Mutational analysis of a minibinder against a 4Fe-4S dicluster protein

The target is a 4Fe-4S dicluster domain-containing protein from the TACK group.

Target sequence: MEMVKKLVYYPEKCSGCRICMLECVLNHNGAINYSRSRIRIREDKEKVLQVAEVCVQCEESPCIDACPENALSKDGLGRIVIDKEKCILCGSCANSCPYHGITLDKEGKELLICDLCGGDPACAKWCPTGAMTYQEVTDENLEEVKTQRGKMVEAWKSIYSILK

Starting binder: DIEDFIFEILGKLNFDDDDKDIDILIDILFILQKYKIKNKDVFKQKFKNIIKKADNPRIRGLVRLVIRLLEKQKDW

All structures and binding outcomes described here are computational estimates, and none has been measured.

1. L65Y mutates binder Leu65, which rests on target Leu22 from helix 4. The variant is predicted to bind more loosely than the starting binder, which remains the working design. No reliable complex emerges, possibly because tyrosine is too bulky here.

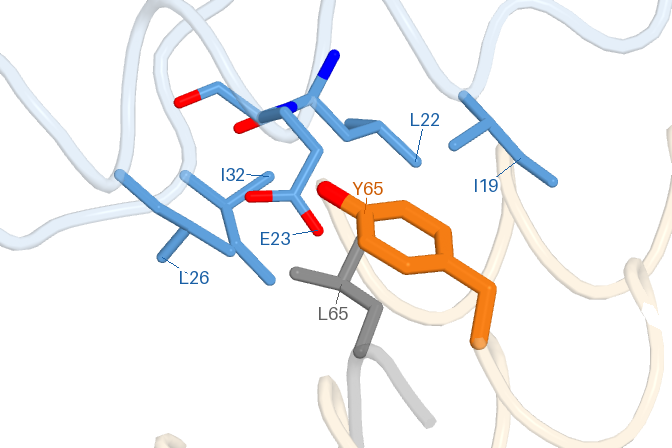
L65Y near target Ile19, Leu22 and Glu23, with the old side chain gray, the new one orange and target residues blue. Each close-up shows one of several predicted models, with close polar atoms joined by dashes; the discussion ignores those that don't recur across predictions.

2. R58E replaces helix 4 Arg58, which lies against target loop residues Ser15 and Cys17. It is predicted to bind better and becomes the working design. Glu58 keeps both contacts and hydrogen bonds to Ser15; that bond or the shorter side chain may explain the gain.

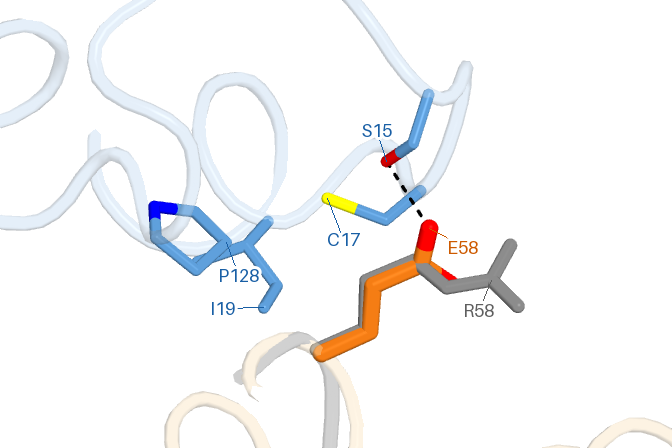
R58E with target Ser15, Cys17, Ile19 and Pro128.

3. G61Q adds a side chain at helix 4 Gly61, which grazes target Ile19. The variant is expected to engage the target much less tightly and is discarded. Its placement is uncertain, and crowding is a plausible cause.

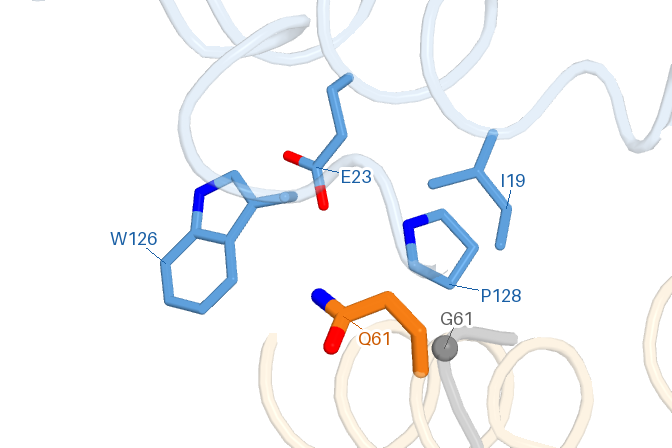
G61Q with target Ile19, Glu23, Trp126 and Pro128.

4. I26R and L69A alter helix 2 Ile26, which brushes target Tyr34, and helix 4 Leu69, which contacts target Ile32. The pair strongly disfavors predicted binding and is dropped. No dependable binding mode is found; either the added charge or the lost hydrophobic surface could be responsible.

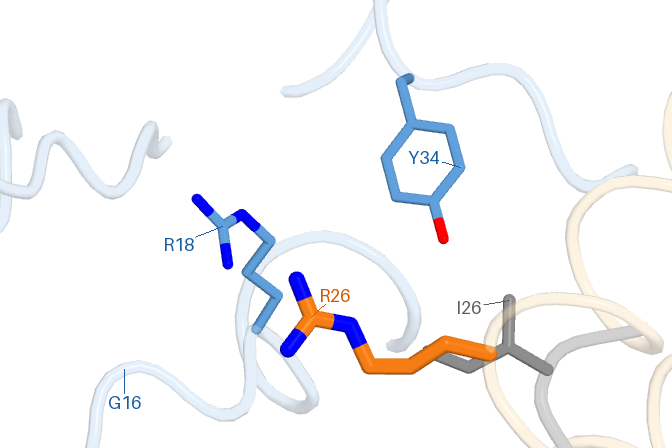
I26R with target Gly16, Arg18 and Tyr34.

5. I26V and E58A shorten Ile26, at the edge of target Tyr34, and Glu58, which touches target Ser15 and Cys17. Predicted binding increases greatly, and both enter the working design. Val26 skims target Leu22 and Tyr34, while Ala58 retains only Cys17. Binder Asp19 gains a salt bridge to target Lys45, binder Leu69 replaces Lys72 against target Leu26, and binder Phe30 loses target Tyr34. Smaller side chains may let the helices settle better, though this variant cannot apportion the credit.

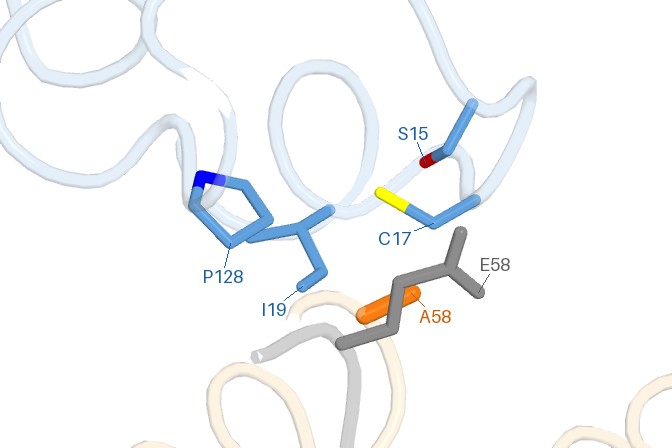
E58A with target Ser15, Cys17, Ile19 and Pro128.

6. I22M changes helix 2 Ile22, which has no persistent target contact. It is a predicted improvement for binding and is carried forward. Met22 meets target Cys17, probably because its longer, flexible chain can reach that loop.

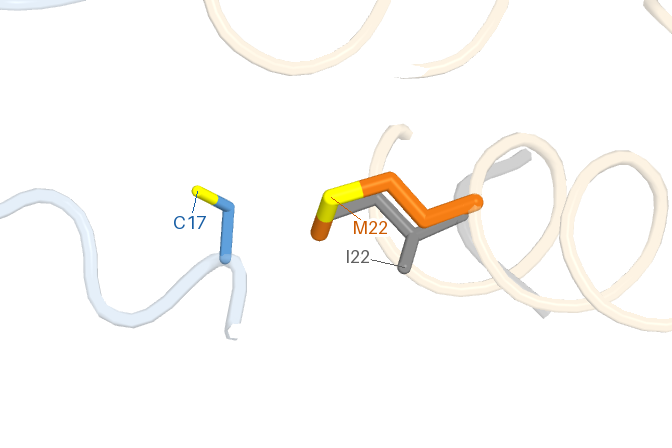
I22M with target Cys17.

7. G61Q is evaluated again, with Gly61 now lightly touching target Ile19 and Pro128. The result is a looser predicted binder and is not kept. Gln61 contacts target Ile19, Trp126 and Pro128, and binder Leu29 and Leu65 gain contacts. However, binder Pro57, Leu62 and Leu69 lose target Pro128, Ile19 and Ile32, respectively, suggesting that glutamine displaces helix 4.

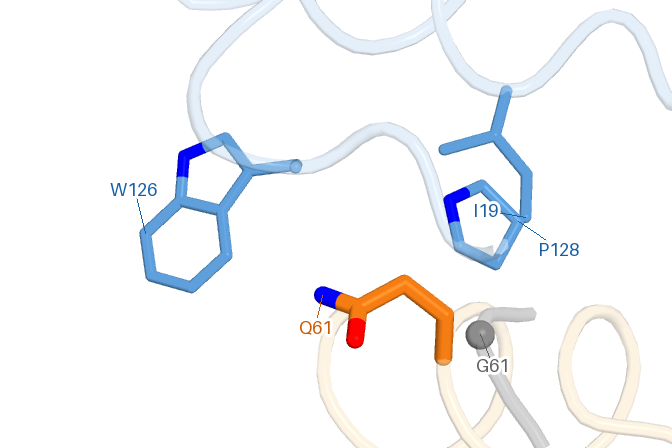
G61Q with target Ile19, Trp126 and Pro128.

8. A58W and R68E replace Ala58, beside target Cys17, and helix 4 Arg68, which forms a salt bridge with target Glu23 and leans on Trp126. The variant is predicted to bind far worse and is set aside. No credible complex results. Tryptophan may crowd the loop and Glu68 may repel target Glu23, but the effects are not separated.

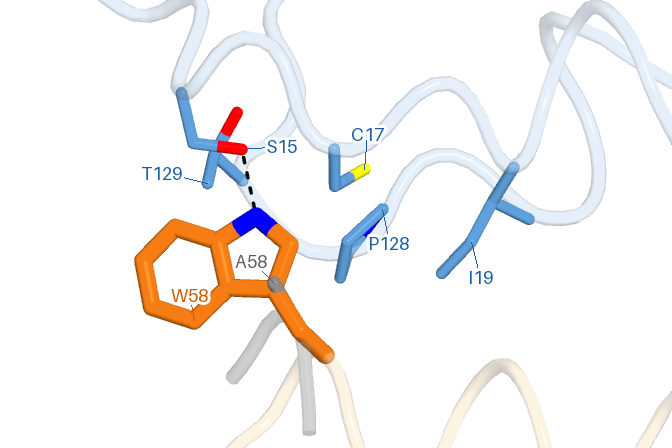
A58W with target Ser15, Cys17, Ile19 and Pro128.

9. D19I and R68K alter helix 2 Asp19, paired with target Lys45, and Arg68, which contacts target Glu23 and Trp126. The variant is expected to engage the target much less tightly and is rejected. Ile19 of the binder finds no lasting partner, Lys68 keeps the salt bridge but loses Trp126, and binder Leu69 leaves target Ile32. Any of these losses could contribute.

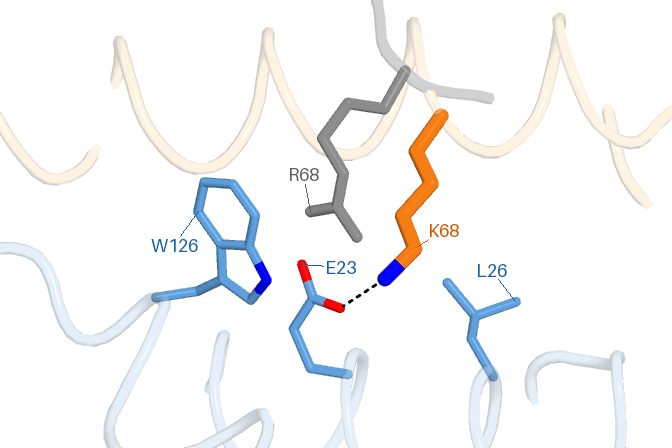
R68K with target Glu23, Leu26 and Trp126.

10. Q33F and L62F replace helix 2 Gln33, which contacts target Ala31 and Ile32 and hydrogen bonds to the Ile32 backbone, and helix 4 Leu62, which meets target Ile19. Together they strongly disfavor predicted binding and are not retained. The binder cannot be placed reliably. Phenylalanine cannot make the side-chain hydrogen bond, and either ring may be too large.

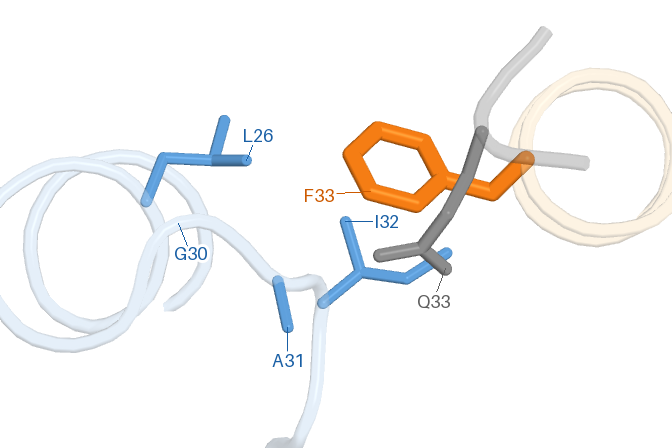
Q33F with target Leu26, Gly30, Ala31 and Ile32.

11. A58E restores glutamate in place of Ala58, which touches target Cys17. Predicted binding decreases, so alanine stays. Glu58 hydrogen bonds to target Ser15 and contacts Cys17 and Pro128, yet these additions do not pay off. The site appears to prefer a small residue, perhaps because partly burying a charge is costly.

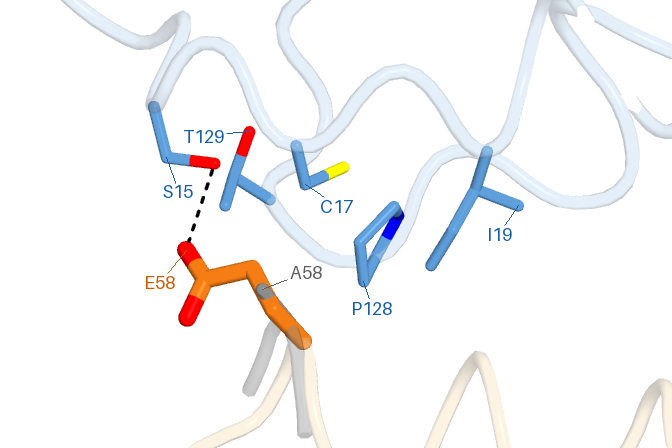
A58E with target Ser15, Cys17, Ile19 and Pro128.

12. Q33I changes Gln33 alone, the residue that lies along target Ala31 and bonds to the Ile32 backbone. It is a large predicted setback and is discarded. The modelled arrangement is unreliable, consistent with a need for a polar group that can satisfy this loop's backbone.

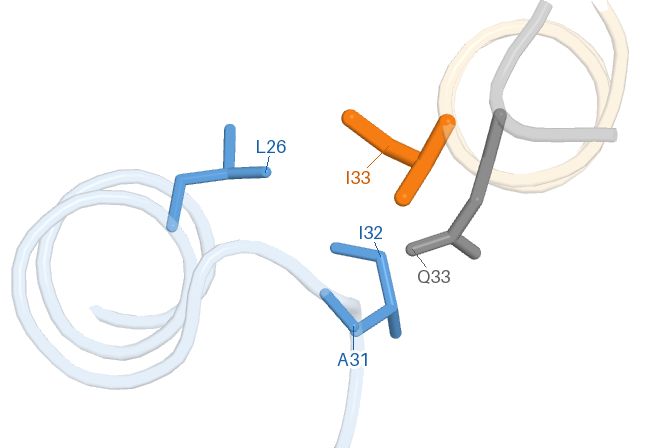
Q33I with target Leu26, Ala31 and Ile32.

13. M22V and L65N replace Met22, against target Cys17, and Leu65, against target Leu22. The result is a much looser predicted binder, and the working design stands. No trustworthy complex is obtained. Valine may fall short of the loop, and asparagine is probably a poor partner for leucine, but neither is tested alone.

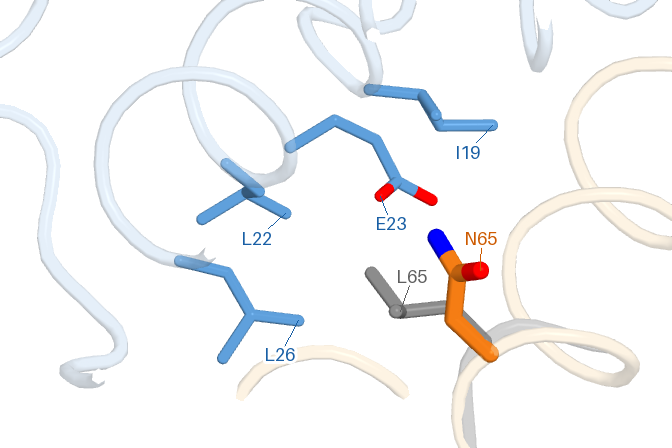
L65N laid onto the earlier design's pose, with target Ile19, Leu22, Glu23 and Leu26.

14. G61F puts a ring at Gly61, which only grazes target Ile19 and Pro128. It is predicted to bind far worse and is dropped. The position of the binder becomes uncertain. As with glutamine, the likely problem is too little room between helix 4 and the target.

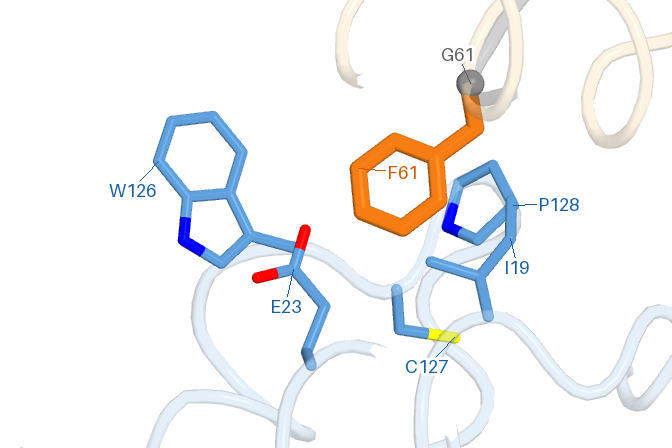
G61F laid onto the earlier design's pose, with target Ile19, Glu23, Trp126 and Pro128.

15. R68H replaces Arg68, the partner of target Glu23 and Trp126. The variant is expected to engage the target much less tightly and is not adopted. His68 merely brushes target Leu26, although binder Arg64 takes up contact with Trp126. Histidine is shorter and mostly neutral, which probably explains the missing salt bridge.

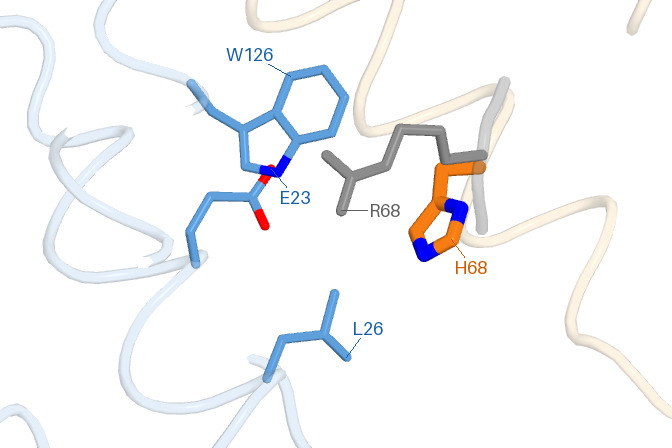
R68H with target Glu23, Leu26 and Trp126.

16. D19E lengthens Asp19, which forms a salt bridge with target Lys45. The mutation is roughly binding-neutral in the prediction, and aspartate is kept. Glu19 preserves the bridge, suggesting that either acid can reach the flexible lysine.

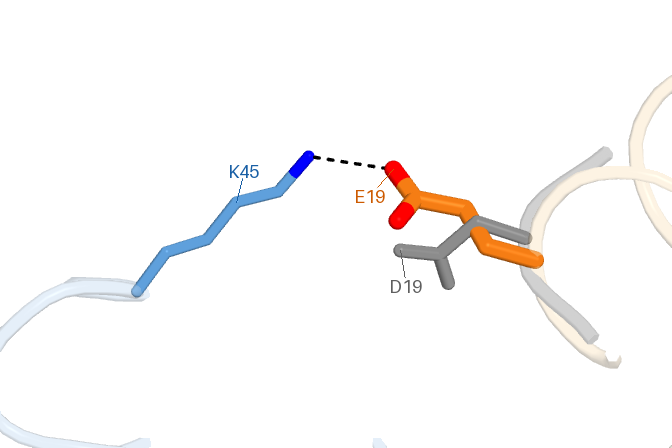
D19E with target Lys45.

17. L29A and L62M change helix 2 Leu29, in marginal contact with target Leu22 and Ile32, and Leu62, which sits against target Ile19. Predicted binding increases, and both join the working design. Ala29 just reaches target Ile32, while Met62 spans target Ile19 and Leu22. Binder Phe30 gains target Leu22 and Tyr34, binder Lys72 regains target Leu26, and binder Met22 loses target Cys17. Repacking around target Leu22 may underlie the gain, which cannot be assigned to either mutation alone.

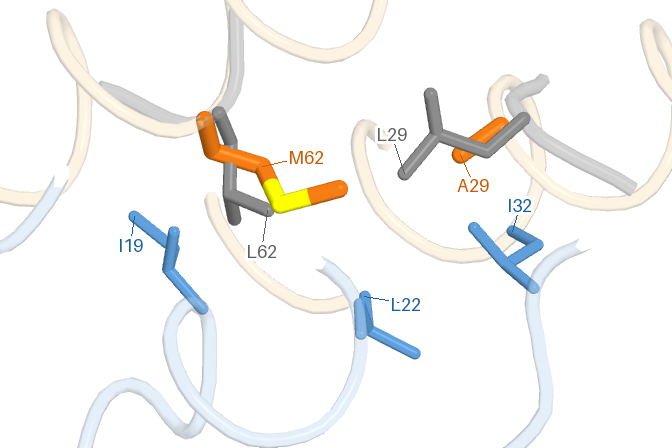
L62M and L29A with target Ile19, Leu22 and Ile32.

18. L10I alters helix 1 Leu10, which makes no regular contact with the target. It is an essentially neutral change for predicted binding and is not carried forward. Ile10 also stays clear of the target, probably explaining the lack of effect.

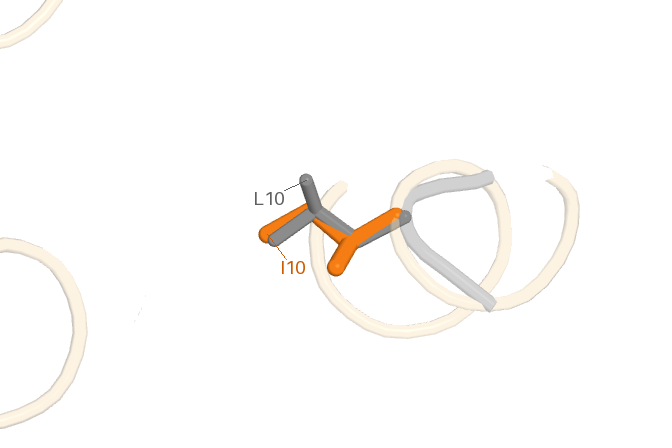
L10I, with no target residue close enough to be drawn.

19. F30L replaces helix 2 Phe30, which contacts target Leu22, Ile32, Asn33 and Tyr34. The variant is a looser predicted binder, so phenylalanine stays. Leu30 retains only target Ile32. Binder Leu65 gains target Glu23 and Leu26, but binder Leu69 loses target Ile32 and Lys72 loses target Leu26. The broad ring appears to fill this site better.

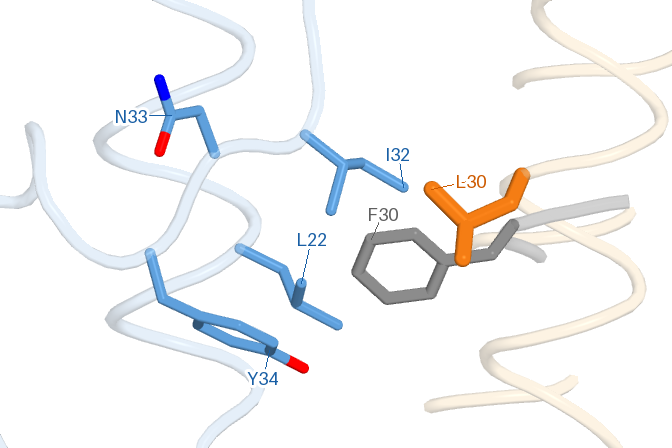
F30L with target Leu22, Ile32, Asn33 and Tyr34.

The best design is variant 17, which differs from the start by I22M, I26V, L29A, R58A and L62M. It has a confidently modelled interface and is predicted to bind far better than the starting binder.

Final binder: DIEDFIFEILGKLNFDDDDKDMDILVDIAFILQKYKIKNKDVFKQKFKNIIKKADNPAIRGMVRLVIRLLEKQKDW

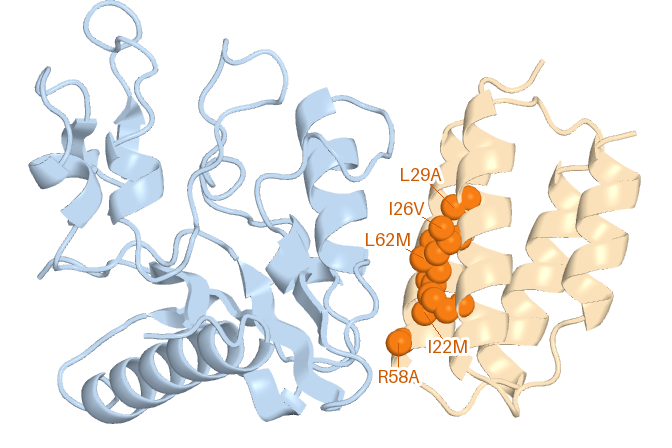
The final complex, with the target pale blue, the binder pale orange and side chains that differ from the start as orange spheres.

The predictions favor a binder whose helices 2 and 4 cover target Ile19, Leu22, Leu26 and Ile32 with hydrophobic side chains: aromatic Phe30 and aliphatic Met62, Leu65 and Leu69, with Lys72 also resting on target Leu26. Two polar anchors flank this patch. Binder Gln33 hydrogen bonds to the target Ile32 backbone, and binder Arg68 pairs with target Glu23 while lying against Trp126.

Near target Cys17 and Pro128, the predictions favor compact binder residues, namely Pro57, Ala58 and Gly61. The smaller Val26 and Ala29 are supported only in combination with other mutations. At the binder's periphery, methionine is favored at position 22, although its target contact does not persist, and either acid serves at 19. The changes to avoid are glutamine or phenylalanine at 61, tyrosine at 65, a charged residue in place of Ala58, a smaller side chain at 30, and loss of either polar anchor.